Substitutions in a minibinder against a DUF5666 domain-containing protein

The target is a DUF5666 domain-containing protein from Chitinophagaceae.

Target sequence: MASKTKKIILYSIAGMVLIGTSIGYKMYNKEHFSVSGTRPSAAIAAIILHQTFSTDSTTAKNTFIGDEANQKIIQVDGEIAAIKEDQQGNTIILLKTATDGAFINCTMEGRTERINAGSKIVLKGICTGYNFDSEMGIPGDVILIRCIISN

Starting binder sequence: SRRIRRLYALLRLARRFLEDFQFDQYRQGQQQQQQQELRFLRDYFYNIIVKYLYENDIDYDEEFLERIRRFLRR

In silico complex, binder last:
């Protein structure tokens, strides 16, 4: 009854502790898949990318988000805060920003191995949105999809 | 201010945990068994946040508390 909830709360606490420590070092063989032949239209640090959206989301959307026919590919560099998996088994990398609890949320194209929280990474992908909570006025994640590791 | 930035960080982290919990239950095929646990976790985080508001002298009314509840249910 409450035992599953206590376990999940403890798991959340353990997850927070792991954010402060390097995990997955044993997966350090970085096999960088060749970046597609598409050059990024912009290169930006994760902290600055998020700040651009949180300061003026309209300008940031026009700058970094293309339309359906002309999606913009951007290169982002930053520190990995967390690594997750989506329902399809794709790796999700959360890049640290200056806003606590908000990230550059990067859905990788497929499964990405040998990456570690706490490491710096360069990736490129398609910027598709910014999760701003208008009711509370709370900035959220900047969303990238189809991401591929660069360098 | 720092108190407000920390409040927003708590809200973001709580919602992210709740979303991860729902996703893990979906993958395990246990959604109905875990509905009570999800409500318990939402109430747990809500109470932590209200305690934070009180301890840090952040003004709130019922409308603000309801916004927090809705934020945690998203």
């Amino acid at each position: 009854m409450a035992s599953k909830t206590k376990k999940i709360i403890l798991y959340s606490i353990a997850g927070m502790v792991l954010i402060g420590t390097s995990i997955g070092y044993k997966m350090y063989n970085k096999e960088h898949f060749s970046v597609s032949g598409t050059r990024p239209s912009a290169a930006i640090a994760a902290i600055i990318l998020h700040q651009t959206f949180s300061t003026d989301s309209t300008t940031a959307k026009n700058t970094f988000i293309g339309d359906e026919a002309n999606q913009k590919i951007i290169q982002v560099d930053g520190e990995i805060a967390a690594i997750k998996e989506d329902q399809q088994g794709n790796t999700i990398i959360l890049l640290k920003t200056a806003t606590d609890g908000a990230f550059i949320n990067c859905t990788m194209e497929g499964r990405t191995e040998r990456i570690n929280a706490g490491s710096k990474i360069v990736l490129k992908g398609i910027c598709t949105g910014y999760n701003f909570d208008s009711e509370m006025g709370i900035p959220g994640d900047v969303i990238l999809i189809r991401c591929i590791i660069s360098n | 201010s720092r108190r407000i930035r920390r409040l927003y960080a708590l809200l973001r982290l709580a919602r992210r945990f709740l979303e991860d919990f729902q996703f893990d239950q979906y993958r395990q095929g246990q959604q109905q068994q875990q509905q009570q646990e999800l409500r318990f976790l939402r109430d747990y985080f809500y109470n932590i946040i209200v305690k934070y508001l009180y301890e840090n002298d952040i003004d709130y009314d019922e409308e603000f508390l309801e916004r927090i509840r809705r934020f945690l249910r998203r």

All structures and binding outcomes here are computational predictions, and none has been measured.

Variant 1 changes binder Tyr44 to Trp and Arg67 to Asp, and is expected to be a much weaker binder than the starting design, the initial baseline. Tyr44, in helix 2, has no consistent target contact, while Arg67, in helix 3, lies against target Glu135 and Met136. The variant cannot be placed reliably on the target. Aspartate may be repelled by Glu135, but its effect cannot be separated from that of the tryptophan.

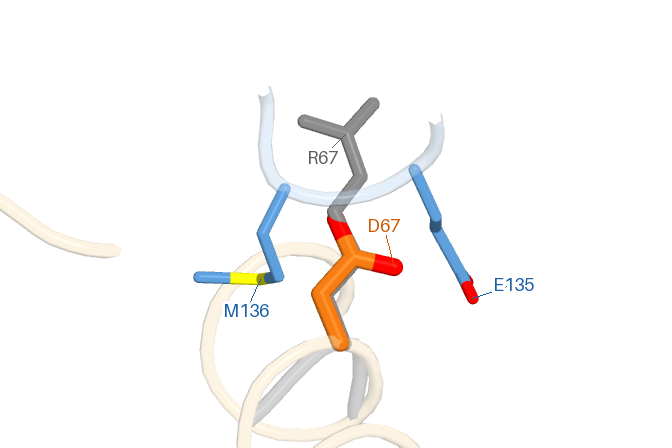
Arg67 to Asp near target Glu135 and Met136, overlaid on the baseline pose, with the old side chain gray, the new one orange and target residues blue. These views use one predicted model apiece and draw its polar contacts as dashes; the text goes by what most predictions agree on, which may be fewer bonds.

Variant 2, Phe64 to His in binder helix 3, is predicted to destabilize the complex. The phenyl ring rests on target Met136, and with histidine the binding pose becomes uncertain. A smaller, more polar ring probably covers the methionine less well.

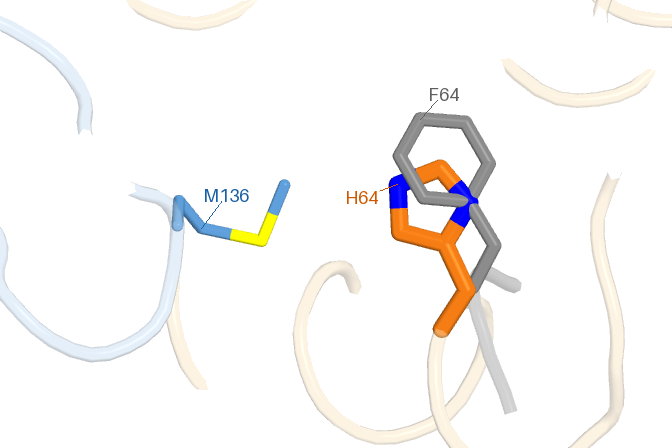
Phe64 to His beside target Met136.

In variant 3, binder Phe40 to Leu is predicted to be neutral. Neither side chain at this helix 2 position maintains contact with the target, consistent with the unchanged outcome. The baseline keeps Phe40.

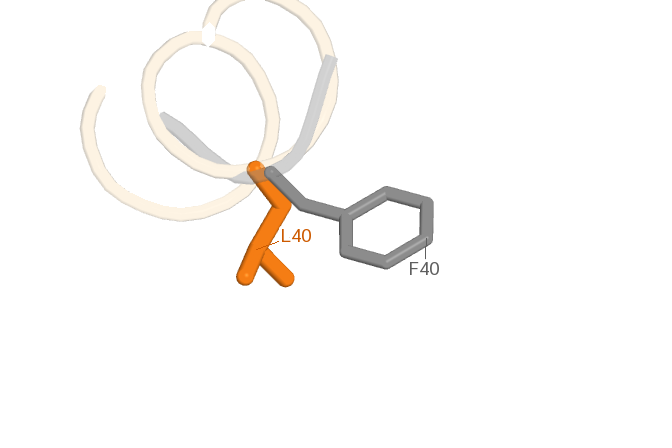
Phe40 to Leu, with the baseline binder overlaid on the new pose and no target residue close enough to be drawn.

Variant 4 combines binder Ala9 to Ile with Arg74 to Ala and is predicted to be strongly deleterious. In the baseline, Ala9 in helix 1 touches target Asp100, and the C-terminal Arg74 forms salt bridges with target Asp133 and Glu135. No dependable pose emerges for the variant. Crowding by isoleucine, loss of the charge pairing, or both could be responsible.

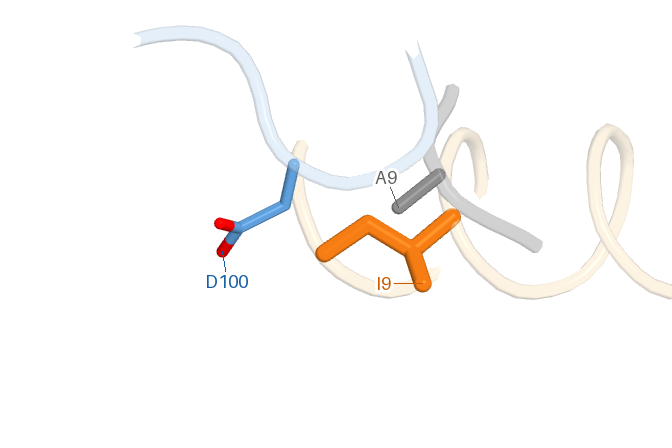
Ala9 to Ile beside target Asp100.

With binder Phe17 to Ser, variant 5 is expected to be a weaker binder, and its placement is unresolved. Phe17, in helix 1, has no persistent target contact in the baseline, so the contacts do not explain the result. The ring may help support the binder's own fold.

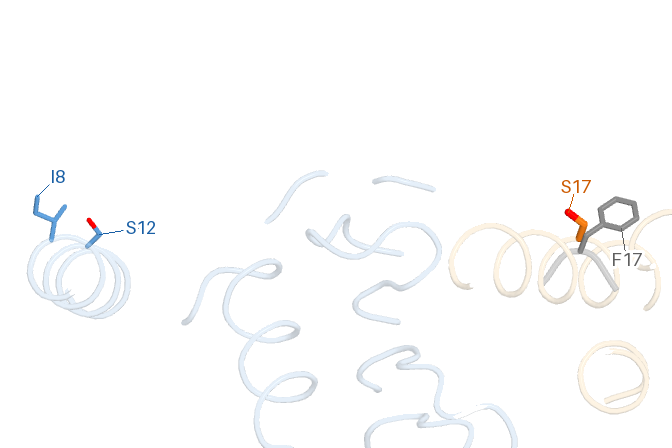
Phe17 to Ser, shown with target Ile8 and Ser12.

Variant 6, Leu11 to Ile in binder helix 1, is predicted to be deleterious. Leucine sits against target Ile138, whereas the isoleucine variant has no well-defined pose. The two side chains are similarly hydrophobic, which points to shape: isoleucine branches next to the backbone and may fit this site or the helix less well.

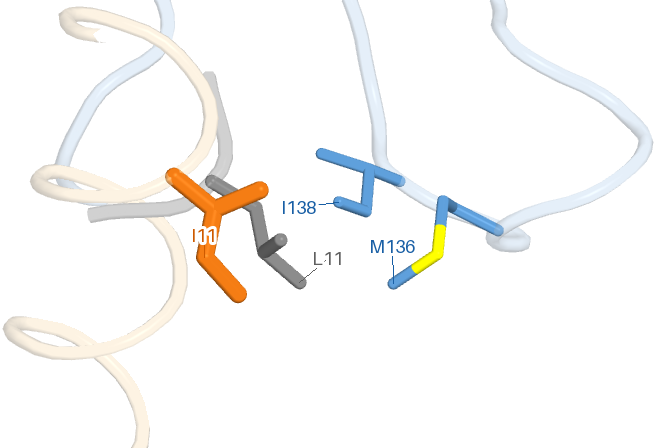
Leu11 to Ile near target Met136 and Ile138.

Variant 7 carries binder Phe17 to Gln and Phe23 to Ser, a pair predicted to destabilize the complex substantially. Phe23, farther along helix 1, lies over target Asp86 and Gln87, and the variant loses a reliable pose. Since a polar replacement of Phe17 is already predicted to be unfavorable on its own, the result does not establish a need for a ring at position 23.

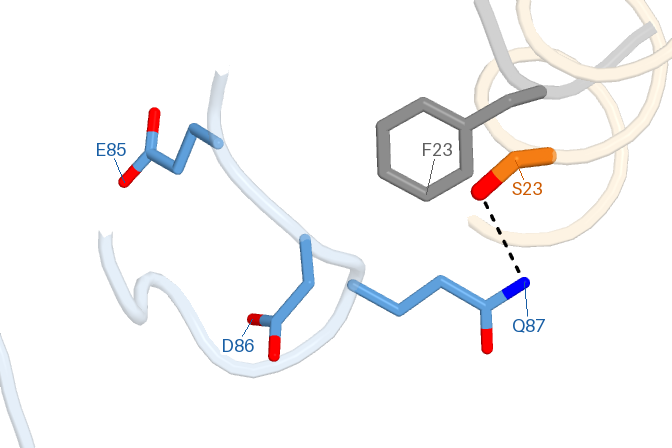
Phe23 to Ser near target Glu85, Asp86 and Gln87.

Variant 8, with binder Leu11 to Met and Phe71 to Tyr, is expected to be a stronger binder. Met11 retains the contact with target Ile138 and also reaches Met136. In helix 3, Tyr71 covers target Asp133, Met136 and Ile138, just as phenylalanine does. Elsewhere, binder Leu13 loses contact with target Gly101. The flexible, unbranched methionine may fill the hydrophobic patch better, and a hydroxyl may suit its acidic edge, but neither substitution is tested alone. Both enter the baseline.

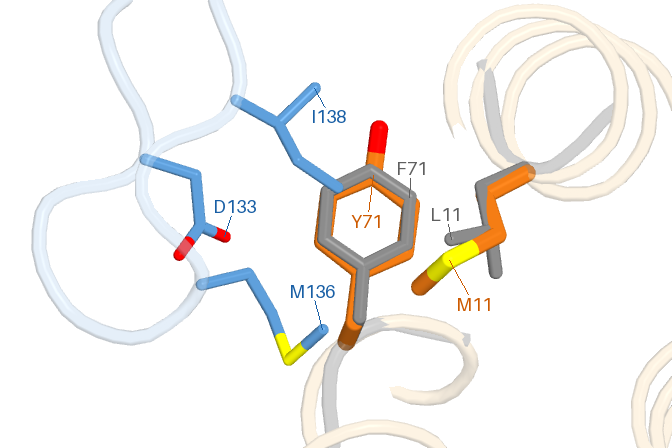
Leu11 to Met and Phe71 to Tyr around target Asp133, Met136 and Ile138.

In variant 9, binder Arg12 to Asp and Arg67 to Gln are together predicted to be highly deleterious. Arg12, in helix 1, hydrogen bonds to the backbone of target Asp100 and Pro139 and lies along Gly101, Ala102 and Ile138. Aspartate lacks both its reach and its hydrogen bond donors, while glutamine at position 67 removes a positive charge beside target Glu135. Either could contribute, and the model offers no trustworthy pose.

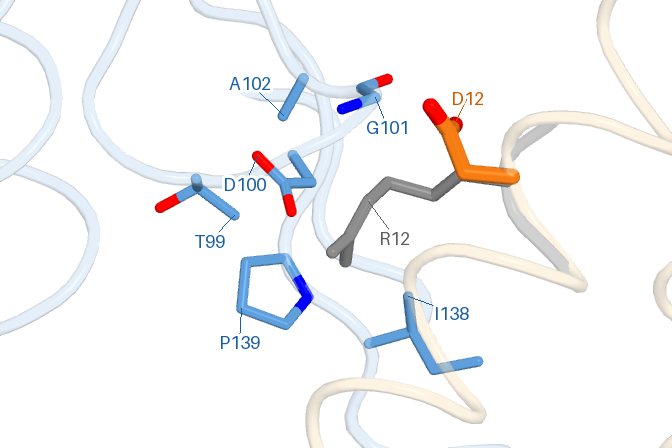
Arg12 to Asp, overlaid on the baseline pose, near target Thr99 through Ala102, Ile138 and Pro139.

Variant 10 changes binder Arg16 to Val and Tyr71 to Asp and is expected to be a far weaker binder. Although close to the like charge of target Lys84, Arg16 in helix 1 forms a salt bridge with Asp141, hydrogen bonds to the Gly101 backbone and touches Phe103. Valine cannot supply those polar interactions. Asp71 replaces a ring over target Met136 and Ile138 with a negative charge near Asp133. The pose is indeterminate, and both changes are plausible causes.

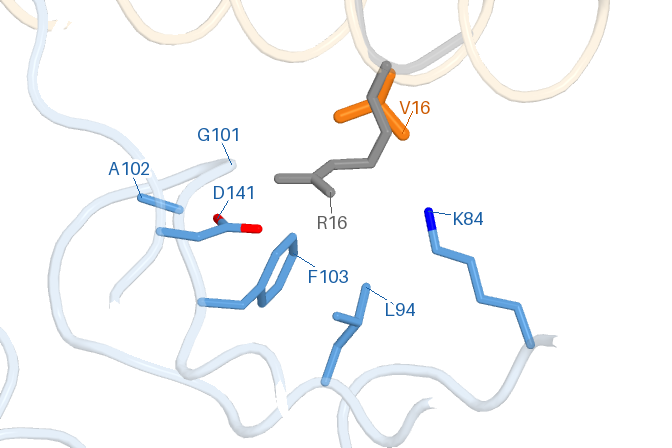
Arg16 to Val, overlaid on the baseline pose, among target Lys84, Leu94, Gly101, Ala102, Phe103 and Asp141.

Variant 11 pairs binder Phe40 to Glu with Phe64 to Tyr and is predicted to stabilize the complex. Position 40 still makes no lasting target contact, and Tyr64 preserves the contact with target Met136. Unlike histidine, tyrosine keeps the full six-membered ring. These similar contacts do not account for the predicted gain or assign it to either substitution. The baseline takes both.

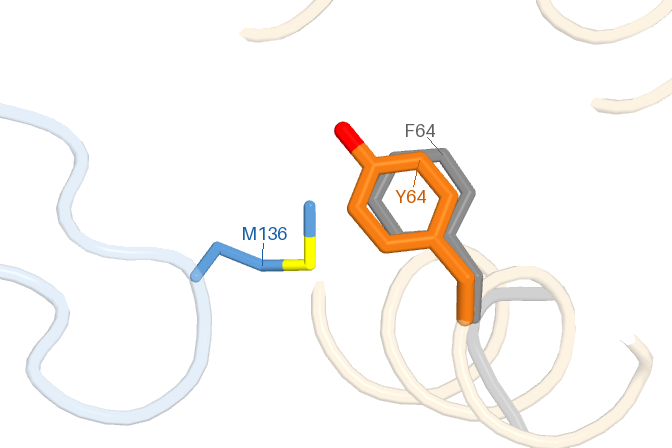
Phe64 to Tyr beside target Met136.

Variant 12, binder Arg12 to His, is predicted to destabilize the complex severely and yields no reliable pose. This substitution isolates position 12. Histidine is shorter and mostly uncharged, and probably cannot span the backbone carbonyls of target Asp100 and Pro139 as arginine does.

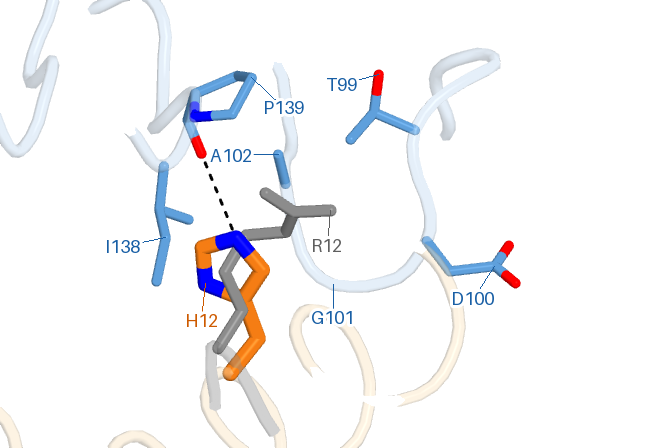
Arg12 to His near target Thr99 through Ala102, Ile138 and Pro139.

For variant 13, binder Phe23 to Leu with Ile68 to Met is predicted to be neutral. Leu23 keeps the contact with target Gln87 but not Asp86, and Met68 in helix 3 touches target Met136, as isoleucine does. The pose shifts, bringing binder Ala9 against target Asp100 and letting binder Arg27 hydrogen bond to the backbone of target Glu85 and Asp86. These gains and losses may offset each other. Neither substitution is retained.

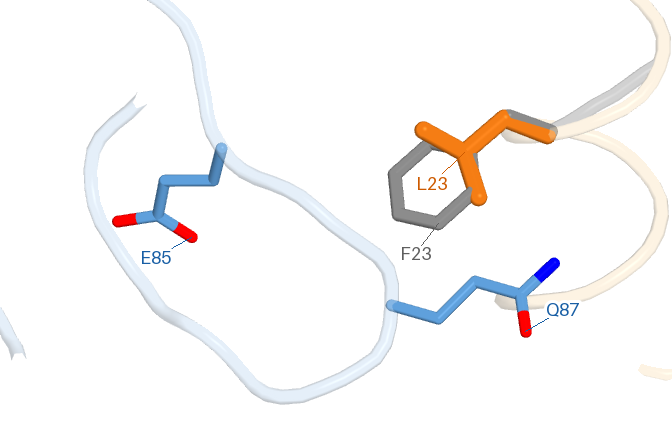
Phe23 to Leu near target Glu85 and Gln87, with the baseline binder overlaid on the new pose.

Variant 14, binder Arg67 to Lys, is expected to bind about as well as the baseline. Lysine maintains the contacts with target Glu135 and Met136, suggesting that either long, positively charged side chain suits this site. Arg67 stays.

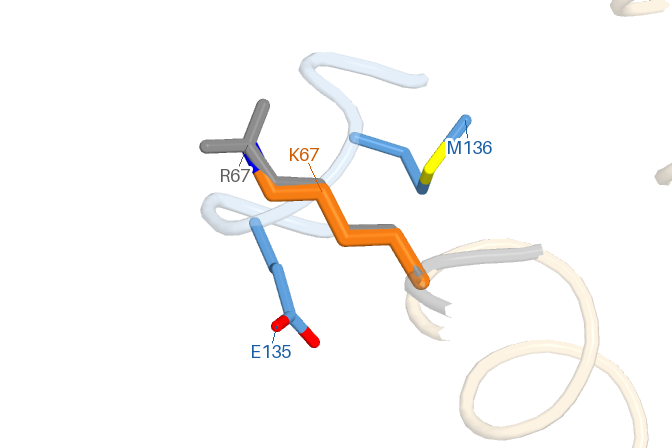
Arg67 to Lys beside target Glu135 and Met136.

Binder Ala9 to Val and Arg70 to Thr, combined in variant 15, are predicted to be strongly deleterious. Ala9 only grazes target Asp100 in this baseline, while Arg70 in helix 3 forms a salt bridge with target Glu135. The variant has no clear placement. Threonine cannot make that salt bridge, and both new residues branch next to the backbone, which helices tend to disfavor. As in variant 4, enlarging Ala9 coincides with losing an arginine, so the cause remains ambiguous.

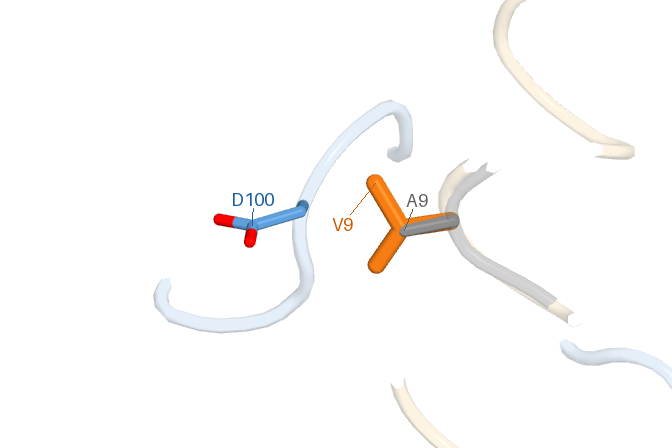
Ala9 to Val beside target Asp100, overlaid on the baseline pose.

In variant 16, Leu13 to Lys in binder helix 1 is predicted to be beneficial. Leucine has no stable target contact in the baseline, whereas lysine forms a salt bridge with target Asp100 and lies against Leu18 and Gly101. The pose shifts: binder Ala9 meets target Asp100, binder Leu10 meets target Leu18, and binder Phe17 meets target Leu10, while binder Tyr26 leaves target Gln87. The predicted gain probably reflects the new charge pair together with hydrophobic contact along the target's N-terminal helix. Lys13 joins the baseline.

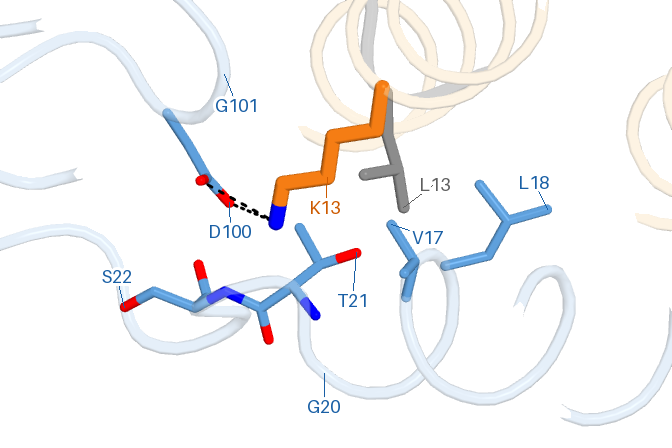
Leu13 to Lys near target Val17, Leu18, Gly20, Thr21, Ser22, Asp100 and Gly101, with the previous baseline binder overlaid on the new pose.

Variant 17, with binder Arg12 to Asn and Arg16 to Gln, is expected to be a much weaker binder. In the baseline, these arginines hydrogen bond to the target backbone at Asp100, Gly101 and Pro139, and Arg16 also pairs with target Asp141 and touches Leu94 and Phe103. The amides can donate hydrogen bonds but are shorter and uncharged, and no dependable pose results. Given variant 12, the loss of Arg12 alone might be sufficient.

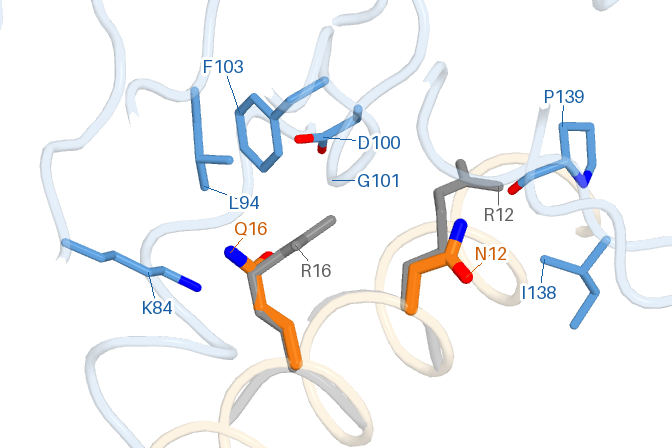
Arg12 to Asn and Arg16 to Gln, overlaid on the baseline pose, near target Lys84, Leu94, Asp100, Gly101, Phe103, Ile138 and Pro139.

Variant 18, binder Phe23 to Asn, is predicted to leave the stability of the complex essentially unchanged. The ring's contacts with target Glu85, Asp86 and Gln87 give way to a hydrogen bond to the Glu85 backbone. Binder Asp20 gains packing against target Lys84, and binder Tyr26 returns to target Gln87. This polar edge appears to accept either kind of interaction. The baseline retains Phe23.

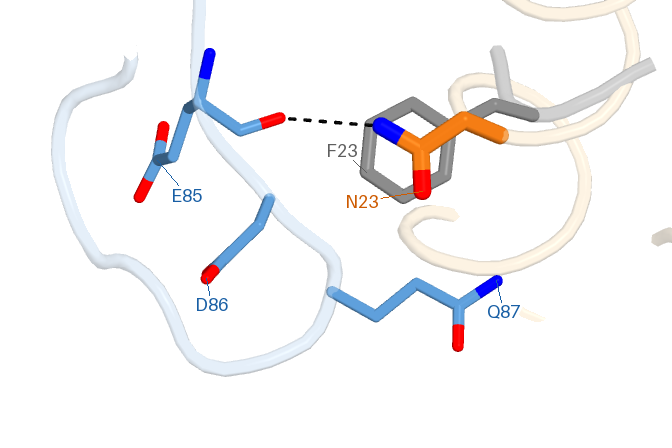
Phe23 to Asn beside target Glu85, Asp86 and Gln87.

In variant 19, binder Arg2 to Glu is predicted to be neutral. Neither residue, at the start of helix 1, holds a contact with the target, which may explain why the charge reversal is tolerated. Binder Phe17 loses contact with target Ile13, and binder Phe23 with target Glu85, at no evident cost. The substitution is not carried forward.

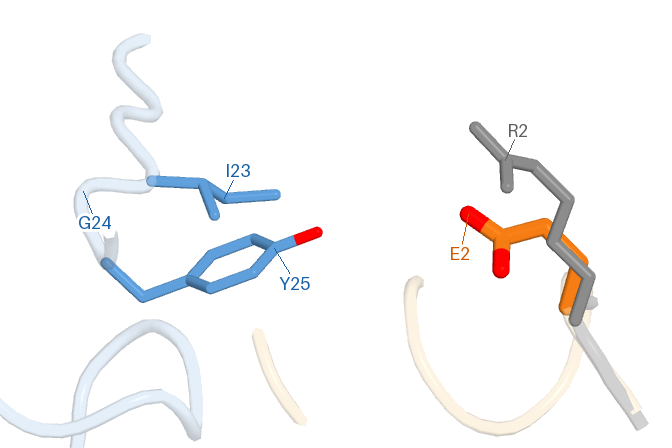
Arg2 to Glu, shown with target Ile23, Gly24 and Tyr25.

The best design overall is variant 16, which is expected to be a much stronger binder than the starting design and has a confidently modelled interface. It carries Leu11 to Met, Leu13 to Lys, Phe40 to Glu, Phe64 to Tyr and Phe71 to Tyr.

Final binder sequence: SRRIRRLYALMRKARRFLEDFQFDQYRQGQQQQQQQELRELRDYFYNIIVKYLYENDIDYDEEYLERIRRYLRR

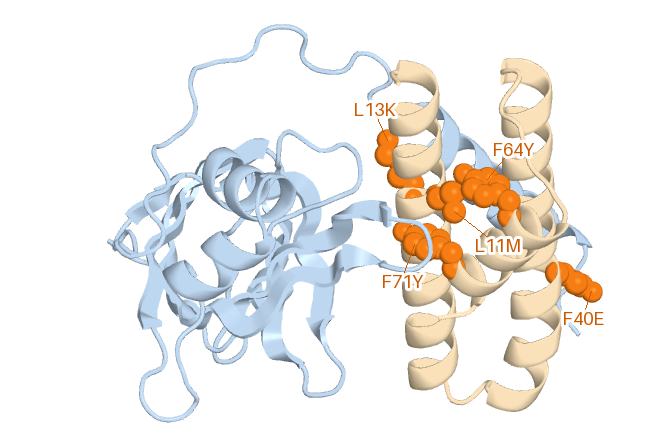
The whole final complex, with the target pale blue, the binder pale orange and the side chains that differ from the start as orange spheres.

Against this target, the predictions favor long, positively charged side chains on binder helix 1. Arg12 reaches the target backbone at Asp100 and Pro139, Lys13 pairs with target Asp100, and Arg16 links target Gly101 and Asp141. Single substitutions support the first two, whereas Arg16 is tested only in pairs. Positive charge also appears to suit target Glu135, with Arg or Lys at binder position 67 and Arg at 70.

The target's Met136 and Ile138 patch favors hydrophobic cover, supplied by binder Tyr8, Met11, Tyr64, Ile68 and Tyr71. In the final model, the target's N-terminal helix offers another hydrophobic surface, from Leu10 to Leu18, met by binder Leu10, Phe17, Phe21, Leu41, Tyr44, Phe45 and Ile48. Binder Glu40 pairs with target Lys7 there, although the value of these individual contacts in this pose is untested. At the polar edge, binder Asp20 and Arg27 pair with target Lys84 and Glu85, respectively, and position 23 tolerates Phe, Leu or Asn.

The predictions disfavor shorter replacements for binder Arg12, isoleucine at 11, serine at 17 and histidine at 64. On the less certain evidence of paired substitutions, they also argue against enlarging Ala9, removing Arg16, Arg70 or Arg74, and placing aspartate at 67 or 71, where it would face the target's acidic Glu135 or Asp133.